Client: The target is a DUF7668 domain-containing protein from Capnocytophaga: MALELSTFIPIIKELVYHISIDDYASIERKGQNGDILVEDLAEVIHWYPYKIIPLPDEAFDLAESCFIEEKKSLDVYIPFWTKEEGRSDLMLALSCYMNDGAEEVVIYDVFVP

The starting antibody Fv is: VH: QVQLQESGPGLVKPSETLSLTCTVSGFSISKYRLHWVRQAPGKGLEWLGVIRSGSSGEYNTPFTSRLTISVDTSKNQFSLKLSSVTAADTAVYYCAREQVYFLPHWGQGTLVTVSS VL: EIVLTQSPDFQSVTPKEKVTITCRASQSVSNQLHWYQQKPDQSPKLLIKHATKSVSGIPSRFSGSGSGTDFTLTINSLEAEDAATYYCQQTMSYPYTFGQGTKLEIK

Predicted complex (target, then binder):
Amino acid sequence: MALELSTFIPIIKELVYHISIDDYASIERKGQNGDILVEDLAEVIHWYPYKIIPLPDEAFDLAESCFIEEKKSLDVYIPFWTKEEGRSDLMLALSCYMNDGAEEVVIYDVFVP
Amino acid sequence: QVQLQESGPGLVKPSETLSLTCTVSGFSISKYRLHWVRQAPGKGLEWLGVIRSGSSGEYNTPFTSRLTISVDTSKNQFSLKLSSVTAADTAVYYCAREQVYFLPHWGQGTLVTVSS
Amino acid sequence: EIVLTQSPDFQSVTPKEKVTITCRASQSVSNQLHWYQQKPDQSPKLLIKHATKSVSGIPSRFSGSGSGTDFTLTINSLEAEDAATYYCQQTMSYPYTFGQGTKLEIK
């Protein structure tokens, strides 16, 4: 059964909220940094010249998602939002899956295309 | 375990097309930006371009008319095609995977010689 | 295009000495500057990421400093195995570019 983006929206919002307040400890505790050191995530976020803000609901209209059947995961590619820009050029790349009945979201990349 | 391996002919004749394949394992090729970098004998590293599956890619300026980078997700491979080669295209060609702006994973490289 | 200029092009060094290599960018690259080591007949190996950050598995004698346009790679107490060519790379904007390289040899 395919995964839907709507299932993961609350967790994605929470993840971006933590980024917006520089709470990388919460991200690491939840394992949401995956194989990326939280320090490396922070370096890219702080490099970006505008302040990341929590995602508005409309941000998810811009998300691209693709279900990966063999892994039972949904890849989500969504822009950040900033106070200065609204929709940002900085992209958040996520792997979303179910683990023992619980939703999991893991970052696998952050970059400007 | 993340691995990348270049393959293709070691000898290409001038004016022909150089064609290389990078086979990856330990990750889904569709998730990451993937790069080609080359190094002429005795020279420095030269960035050729980058692709992410589903995008058109970005190419270094001197190569925009000759270079195509493409992805085959079903084979876990991405490819380089460089047309109209000359001796100046003789180099070791590397594939690499980017994550959060740096390149932690490189292939071993493959030498391509352009000669008659 | 952002040009990276390394200095020196070549240096012959004695083991145990401190070595510094500089990389100067033609315009600001913020912290988007990375250092690679390449030994003969090997692929490049990431040494320092985001200008100053250590990489797992890299000896602590390697360190990076700088931001913006001026960057330095330092090897404290050089080892014989550090004979290699060193490259800086910027990832601030496409095209990504490398410095021309700095070759270190052992005296």
């Amino acid at each position: 059964m395919a995964l839907e983006l709507s299932t993961f929206i609350p967790i994605i919002k929470e993840l971006v909220y933590h980024i917006s307040i520089d709470d990388y400890a919460s991200i690491e505790r939840k394992g949401q940094n995956g194989d990326i050191l939280v320090e490396d995530l922070a370096e890219v976020i702080h490099w970006y010249p505008y302040k990341i803000i929590p995602l508005p609901d409309e941000a998810f209209d811009l998300a691209e998602s693709c279900f990966i059947e063999e892994k039972k995961s949904l890849d989500v590619y969504i822009p950040f939002w900033t106070k200065e820009e609204g929709r940002s050029d900085l992209m958040l790349a996520l792997s979303c899956y179910m683990n023992d009945g619980a939703e999991e979201v893991v970052i696998y990349d952050v970059f400007v295309p | 375990q993340v691995q990348l391996q270049e393959s293709g002919p070691g000898l290409v004749k001038p004016s022909e097309t150089l064609s290389l394949t990078c086979t990856v394992s330990g990750f889904s090729i569709s998730k990451y930006r993937l790069h080609w970098v080359r190094q002429a004998p005795g020279k420095g590293l030269e960035w050729l371009g980058v692709i992410r599956s589903g995008s058109s890619g970005e190419y270094n300026t001197p190569f925009t008319s000759r270079l195509t980078i493409s992805v085959d997700t079903s084979k876990n491979q991405f490819s380089l095609k460089l047309s109209s080669v000359t001796a100046a295209d003789t180099a070791v060609y590397y594939c690499a995977r980017e994550q959060v702006y740096f390149l932690p994973h490189w292939g071993q490289g493959t030498l391509v010689t352009v000669s008659s | 295009e952002i040009v990276l200029t390394q200095s020196p092009d070549f240096q012959s060094v004695t083991p145990k000495e401190k070595v510094t290599i500089t990389c100067r960018a033609s315009q600001s690259v913020s912290n988007q500057l990375h250092w690679y080591q390449q030994k003969p007949d090997q692929s490049p190996k990431l040494l320092i990421k985001h200008a100053t950050k250590s990489v797992s598995g890299i000896p602590s004698r390697f360190s990076g400093s700088g931001s913006g346009t001026d960057f330095t790679l330092t090897i404290n107490s050089l080892e014989a195995e550090d004979a290699a060519t060193y490259y800086c790379q910027q990832t601030m904007s496409y095209p990504y570019t490398f410095g021309q390289g700095t070759k270190l040899e052992i005296k």

Consultant: All structures and binding outcomes here are predictions, with no measured affinities behind them.

Client: Numbering each chain sequentially, what do VH S28P, R52M and Y101F do?

Consultant: Together they are predicted to be neutral, so the starting design remains the current lead. Without its hydroxyl, VH F101 loses a hydrogen bond to the target's V112 backbone, but adds nonpolar contact with target L90 and V112. VH M52 keeps target Y77 and reaches F111, while VH position 28 stays peripheral. The gains may offset the loss.

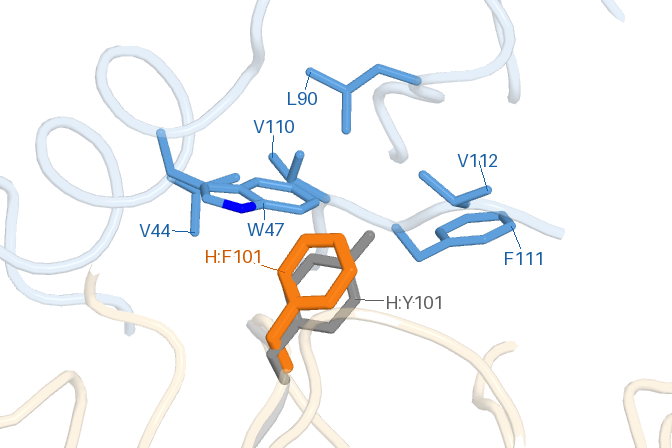
VH Y101F, with the old side chain gray, the new one orange, and target residues including W47, L90 and V112 blue. Each close-up shows one of several predicted models, with close polar atoms joined by dashes; a bond that most other predictions lack is treated as absent in the text.

Client: What about VH R52N with VL N31K and Y94V?

Consultant: This candidate is a poorer predicted binder. The short VH N52 loses target Y77, VL K31 meets target E43 without the former hydrogen bond, and VL V94 gives up marginal contacts. VH Q99 also loses its hydrogen bond to target D35, so the cost may be spread around.

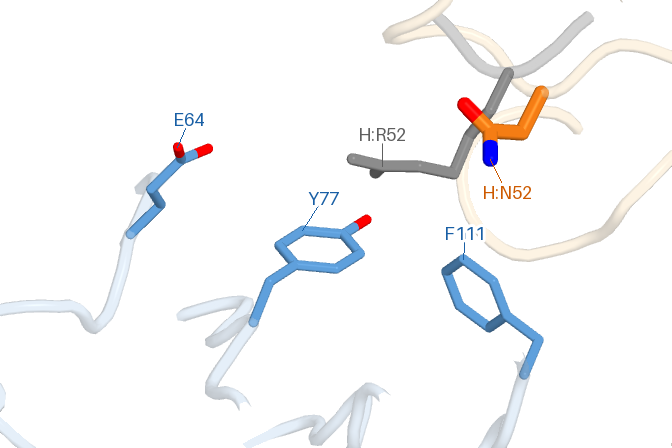
VH R52N near target E64, Y77 and F111.

Client: And VH K31N and R97E with VL K49Q?

Consultant: They are strongly disfavored by the calculation, which finds no reliable binding position. In the current lead, VH K31 lies against target D75 and Y108, VH R97 grazes target D35, and VL K49 forms a salt bridge with target D40. Stripping positive charge from beside these aspartates plausibly weakens attraction.

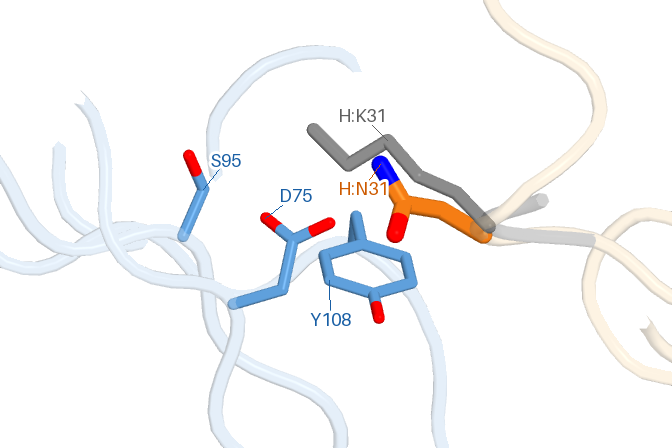
VH K31N overlaid on the current lead's pose, with target D75, S95 and Y108.

Client: How do VH Y32E and R52Y fare?

Consultant: The calculation puts them about level with the current lead. VH E32 still contacts target Y108, and VH Y52 trades target Y77 for F111, one aromatic neighbor for another. VH R33 gains a salt bridge to target D109, but neither mutation is kept.

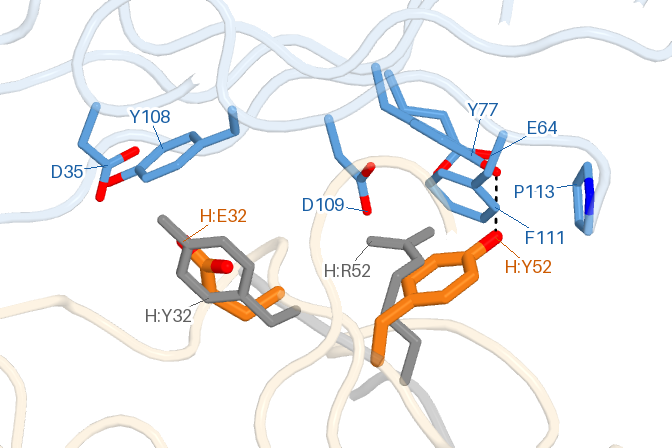
VH R52Y and Y32E with target Y77, Y108, D109 and F111.

Client: What happens with VH V100Q and VL K49D?

Consultant: The candidate is far less likely to bind, by the model, and has no dependable pose. VH V100 rests against target I36, a nonpolar contact that glutamine may suit poorly. VL K49D would replace the salt bridge to target D40 with like charges facing each other. Either could be responsible.

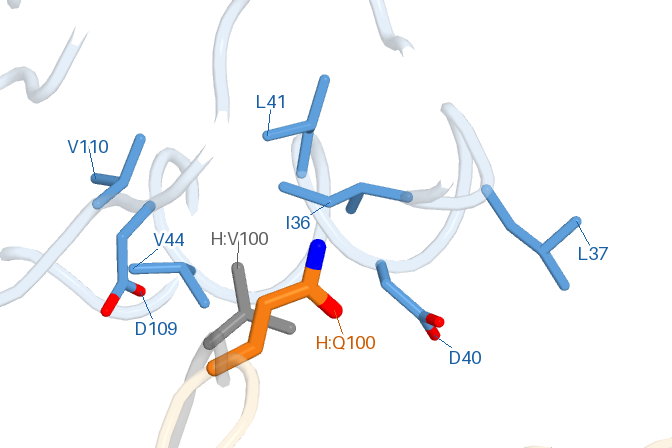
VH V100Q superimposed on the current lead's pose, near target I36, D40 and V44.

Client: And VH Q99L with Y101W?

Consultant: The pair is predicted to be neutral and is not adopted. VH L99 loses hydrogen bonds to target D35 and the Y108 backbone. VH W101 retains target V44 and W47, and bonds to the backbone of V110 instead of V112. New salt bridges from VH arginines to target D35 and D109 may compensate.

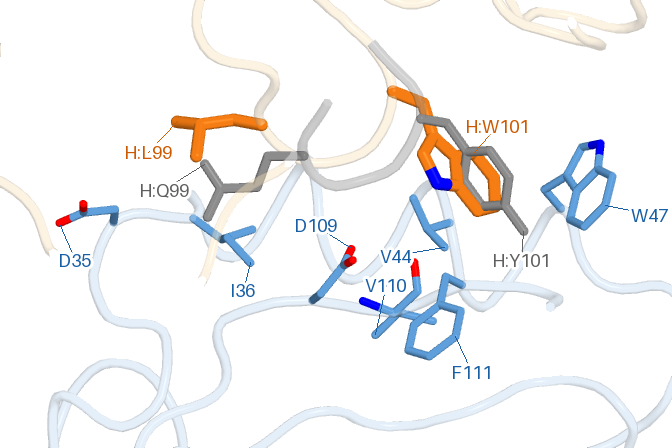
VH Y101W and Q99L among target D35, V44, W47 and V110.

Client: What about VH R52F with VL Q32M?

Consultant: This is a far better predicted binder and becomes the current lead. VH F52 contacts both target Y77 and F111, where arginine reaches only Y77. VL M32 keeps target W47 and adds V44, and VL H50 gains target D40. Both new side chains plausibly suit these hydrophobic surfaces. However, VH M52 reaches the same rings in a neutral candidate, so those contacts alone do not explain the gain.

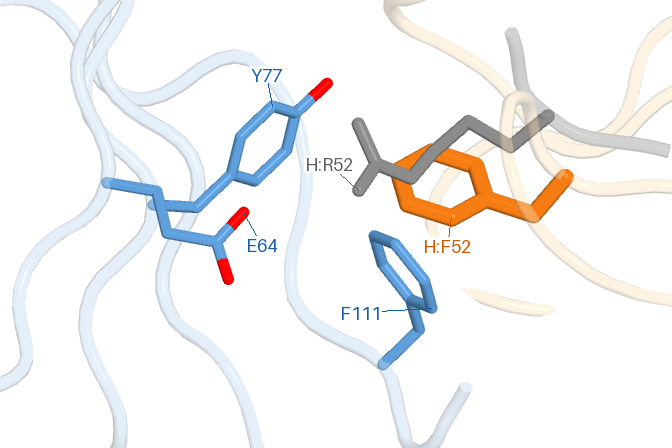
VH R52F beside target E64, Y77 and F111.

Client: On that background, how do VH R33W, F52V and Y101V do?

Consultant: They underperform badly in silico, leaving no trustworthy complex. VH R33, F52 and Y101 all touch target F111 in the current lead. Valines probably cannot fill the space the rings occupy, and VH V101 has no hydroxyl for the target's V112 backbone. The bulky tryptophan may also fit poorly.

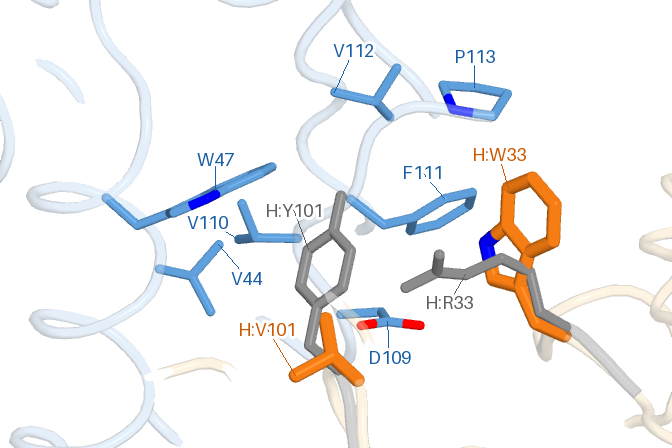
VH Y101V and R33W placed on the current lead's pose, with target W47, F111 and V112.

Client: And VH Y32K with VL S30P and K53I?

Consultant: Predicted binding is about unchanged, and the current lead stays. VL I53 loses the salt bridge to target E43 but still touches it, while VH K32 gains one to target D75. VH K31 shifts its bridge from target D75 to E64, and VL P30 loses a glancing contact with target W47. These exchanges seem to balance.

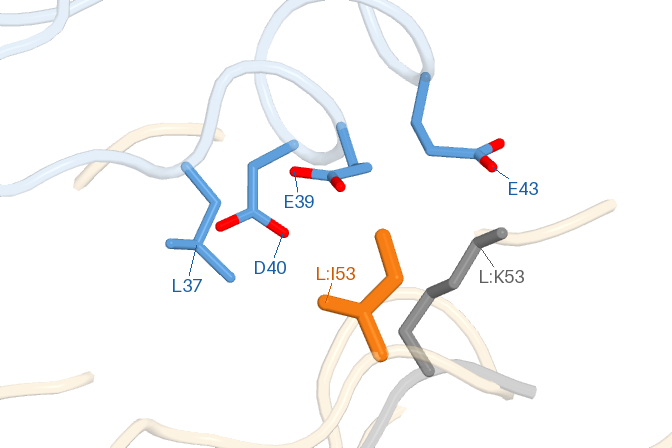
VL K53I near target E39, D40 and E43.

Client: What comes of VH V100K and VL H50N?

Consultant: They are predicted to be severely deleterious, and no convincing pose emerges. Lysine would put a charge where VH V100 meets the nonpolar target I36. Asparagine removes the VL H50 ring that lies along target D40 and E43. Both changes could contribute.

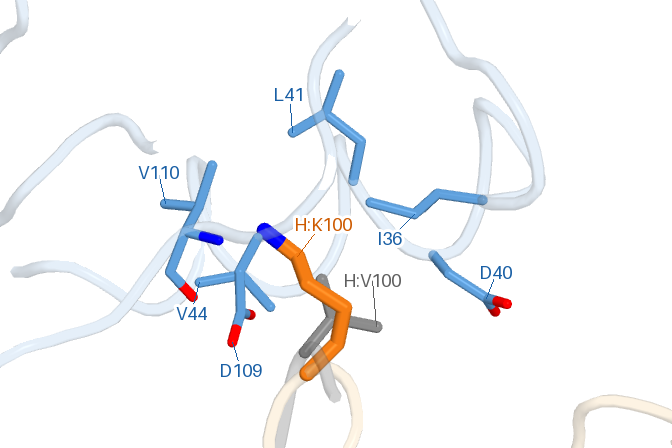
VH V100K overlaid on the current lead's pose, among target I36, D40, V44 and V110.

Client: How about VH V100A and Y101F with VL M32Q?

Consultant: This candidate is a much poorer predicted binder. VH A100 keeps its backbone hydrogen bond to target D109 but loses I36, and reverting to VL Q32 loses target V44. VH F101 again exchanges its hydrogen bond for nonpolar contact. Thinner coverage of target I36 and V44 is a plausible cause.

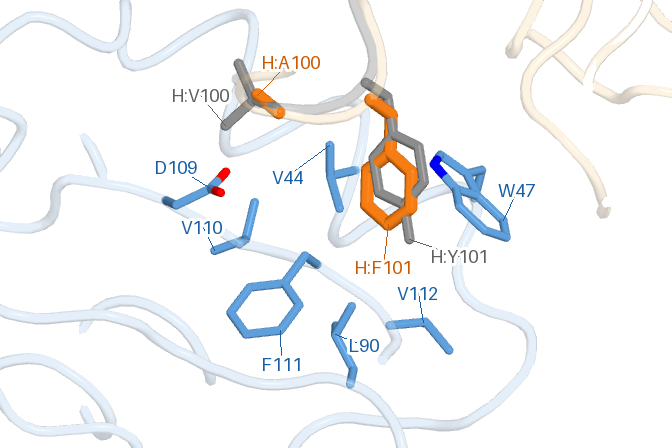
VH Y101F and V100A with target V44, W47, D109 and V112.

Client: And VH Q99Y with V100I?

Consultant: The calculation disfavors them. VH I100 extends to target D40 and V44 but loses the backbone hydrogen bond to D109. VH Y99 bonds to target L37 and D40 instead of D35 and Y108, and VH K31, Y32 and F102 each lose contact. The added bulk may unsettle the surrounding fit.

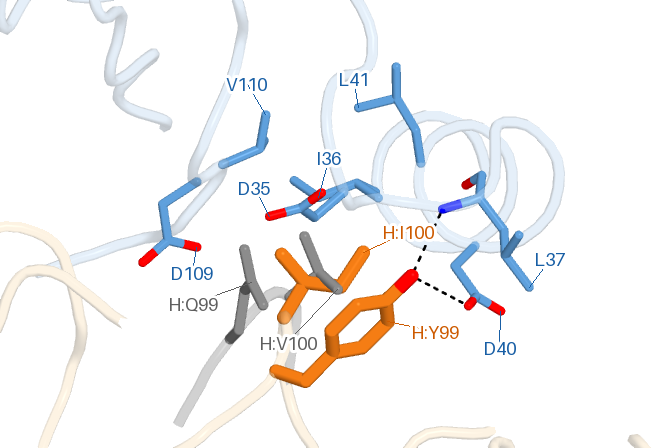
VH V100I and Q99Y near target I36, L37, D40 and D109.

Client: What do VH K31R and VL Y94R do?

Consultant: They outperform the current lead in silico, and both carry forward. VH R31 preserves lysine's salt bridge to target D75 and its contact with Y108. VL R94 donates a hydrogen bond to the target's P113 backbone, where tyrosine has no lasting contact. That added anchor may help, though neither mutation is assessed alone.

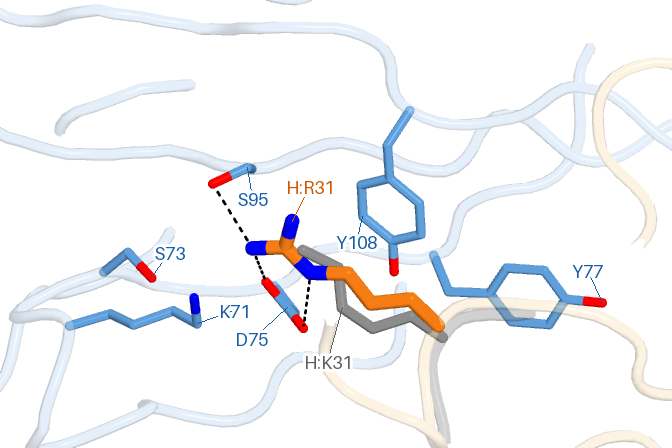
VH K31R beside target D75, Y77, S95 and Y108.

Client: What about VH R31G with Y101F?

Consultant: The candidate is less likely to bind, by the model. VH G31 only skims the surface, losing the salt bridge to target D75 and the close fit against Y108. VH F101 gains target L90 but cannot hydrogen-bond to V112. Since VH Y101F also appears in a neutral candidate, the glycine is the likelier cause.

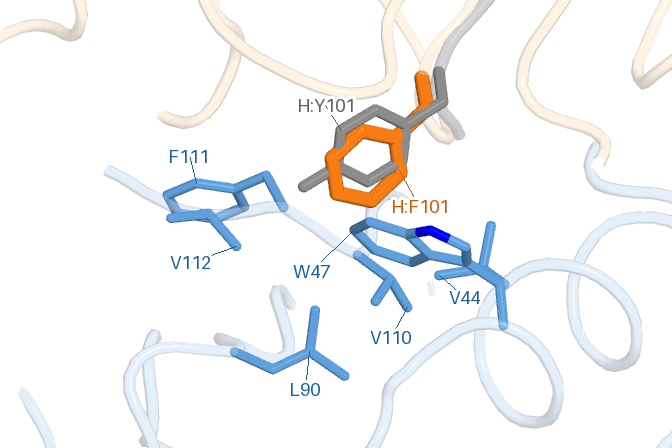
VH Y101F among target V44, W47, L90 and V112.

Client: How do VL N31M and H50I fare?

Consultant: They are heavily disfavored by the calculation. VL M31 loses the hydrogen bond to target E43, VL I50 still touches target D40 and E43, and VL M32 slips off target V44. Nonpolar side chains probably make poor partners for this acidic face of the helix.

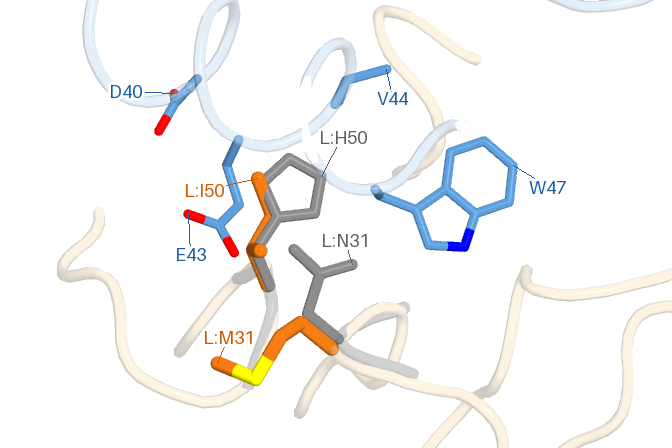
VL H50I and N31M with target D40, E43, V44 and W47.

Client: And VH S53P and V100L with VL M92N?

Consultant: The combination is predicted to be beneficial and becomes the current lead. VH L100 keeps target I36 and spreads over D40, V44, D109 and V110. Unlike isoleucine, it also retains the backbone hydrogen bond to target D109. VL N92 replaces nonpolar contact with target W47 by a hydrogen bond, while VH P53, like serine, makes no persistent contact. VH R33 and VL R94 gain bonds to the target's V112 backbone, though VH Q99 loses its bond to target D35. Leucine's fuller fit is an appealing explanation, but the credit cannot be divided.

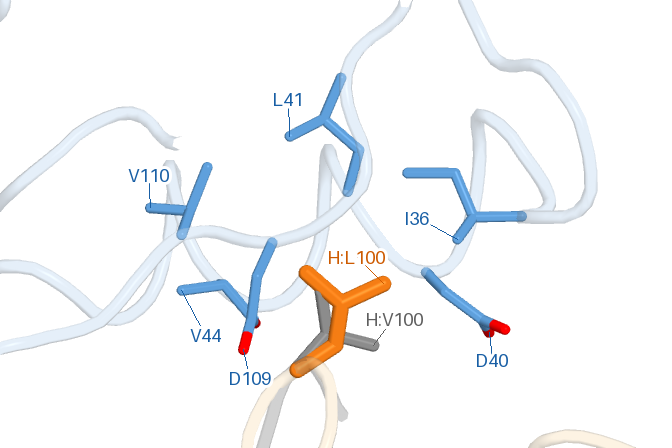
VH V100L among target I36, D40, V44, D109 and V110.

Client: What happens with VH R31G, R33F and Y101F?

Consultant: This candidate underperforms in silico. VH G31 gains a backbone hydrogen bond to target Y77 but gives up D75, S95 and Y108. Both new phenylalanines touch target F111, yet neither preserves the bond to the V112 backbone, and VL R94 loses its bonds to target V112 and P113. Ring contacts apparently do not replace this polar network.

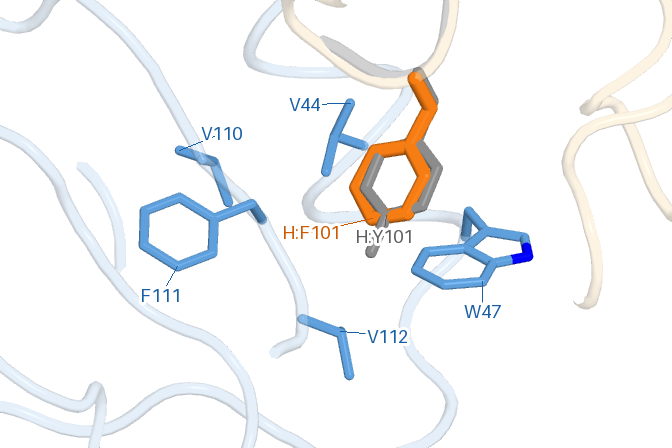
VH Y101F near target V44, W47, F111 and V112.

Client: Which design comes out best overall?

Consultant: The one carrying VH K31R, R52F, S53P and V100L with VL Q32M, M92N and Y94R. It is a far better predicted binder than the start, with a confidently modelled interface.

Its sequence is: VH: QVQLQESGPGLVKPSETLSLTCTVSGFSISRYRLHWVRQAPGKGLEWLGVIFPGSSGEYNTPFTSRLTISVDTSKNQFSLKLSSVTAADTAVYYCAREQLYFLPHWGQGTLVTVSS VL: EIVLTQSPDFQSVTPKEKVTITCRASQSVSNMLHWYQQKPDQSPKLLIKHATKSVSGIPSRFSGSGSGTDFTLTINSLEAEDAATYYCQQTNSRPYTFGQGTKLEIK

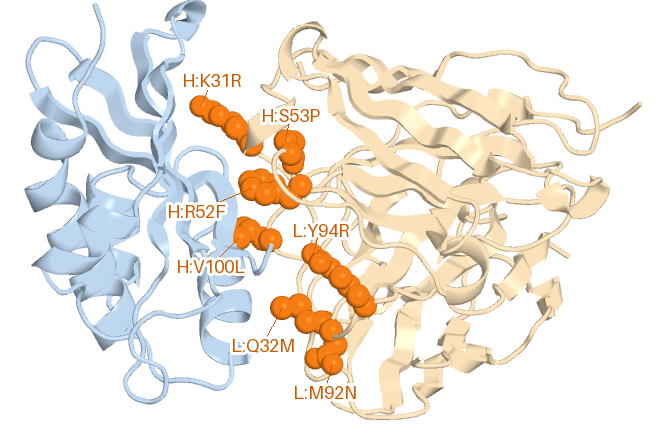
The whole final complex, with the target pale blue, the binder pale orange, and side chains that differ from the start as orange spheres.

Client: What does this target want from a binder?

Consultant: The predictions favor a hydrophobic center. That means leucine at VH 100 against target I36, V44 and V110, an aromatic ring at VH 101 against target V44 and W47, phenylalanine at VH 52 beside target Y77 and F111, and methionine at VL 32 over target V44 and W47.

Around it, they favor positive and polar partners: VH R31 for target D75, VL K49 for target D40, and VL N31 and H50 near target E43. VH R33, VH Y101 and VL R94 supply hydrogen bonds to the target's backbone at V112 and P113. VH 32 and VL 53 appear more tolerant of change.

The calculations argue against polar, charged or tiny residues at VH 100, small ones at VH 31, 52 and 101, losing the positive charge at VL 49, and making VL 31 and 50 nonpolar together. Because every candidate combines mutations, these preferences are inferences. Overall, the predictions favor filling the nonpolar surface while preserving the backbone hydrogen bonds and charge pairing around it.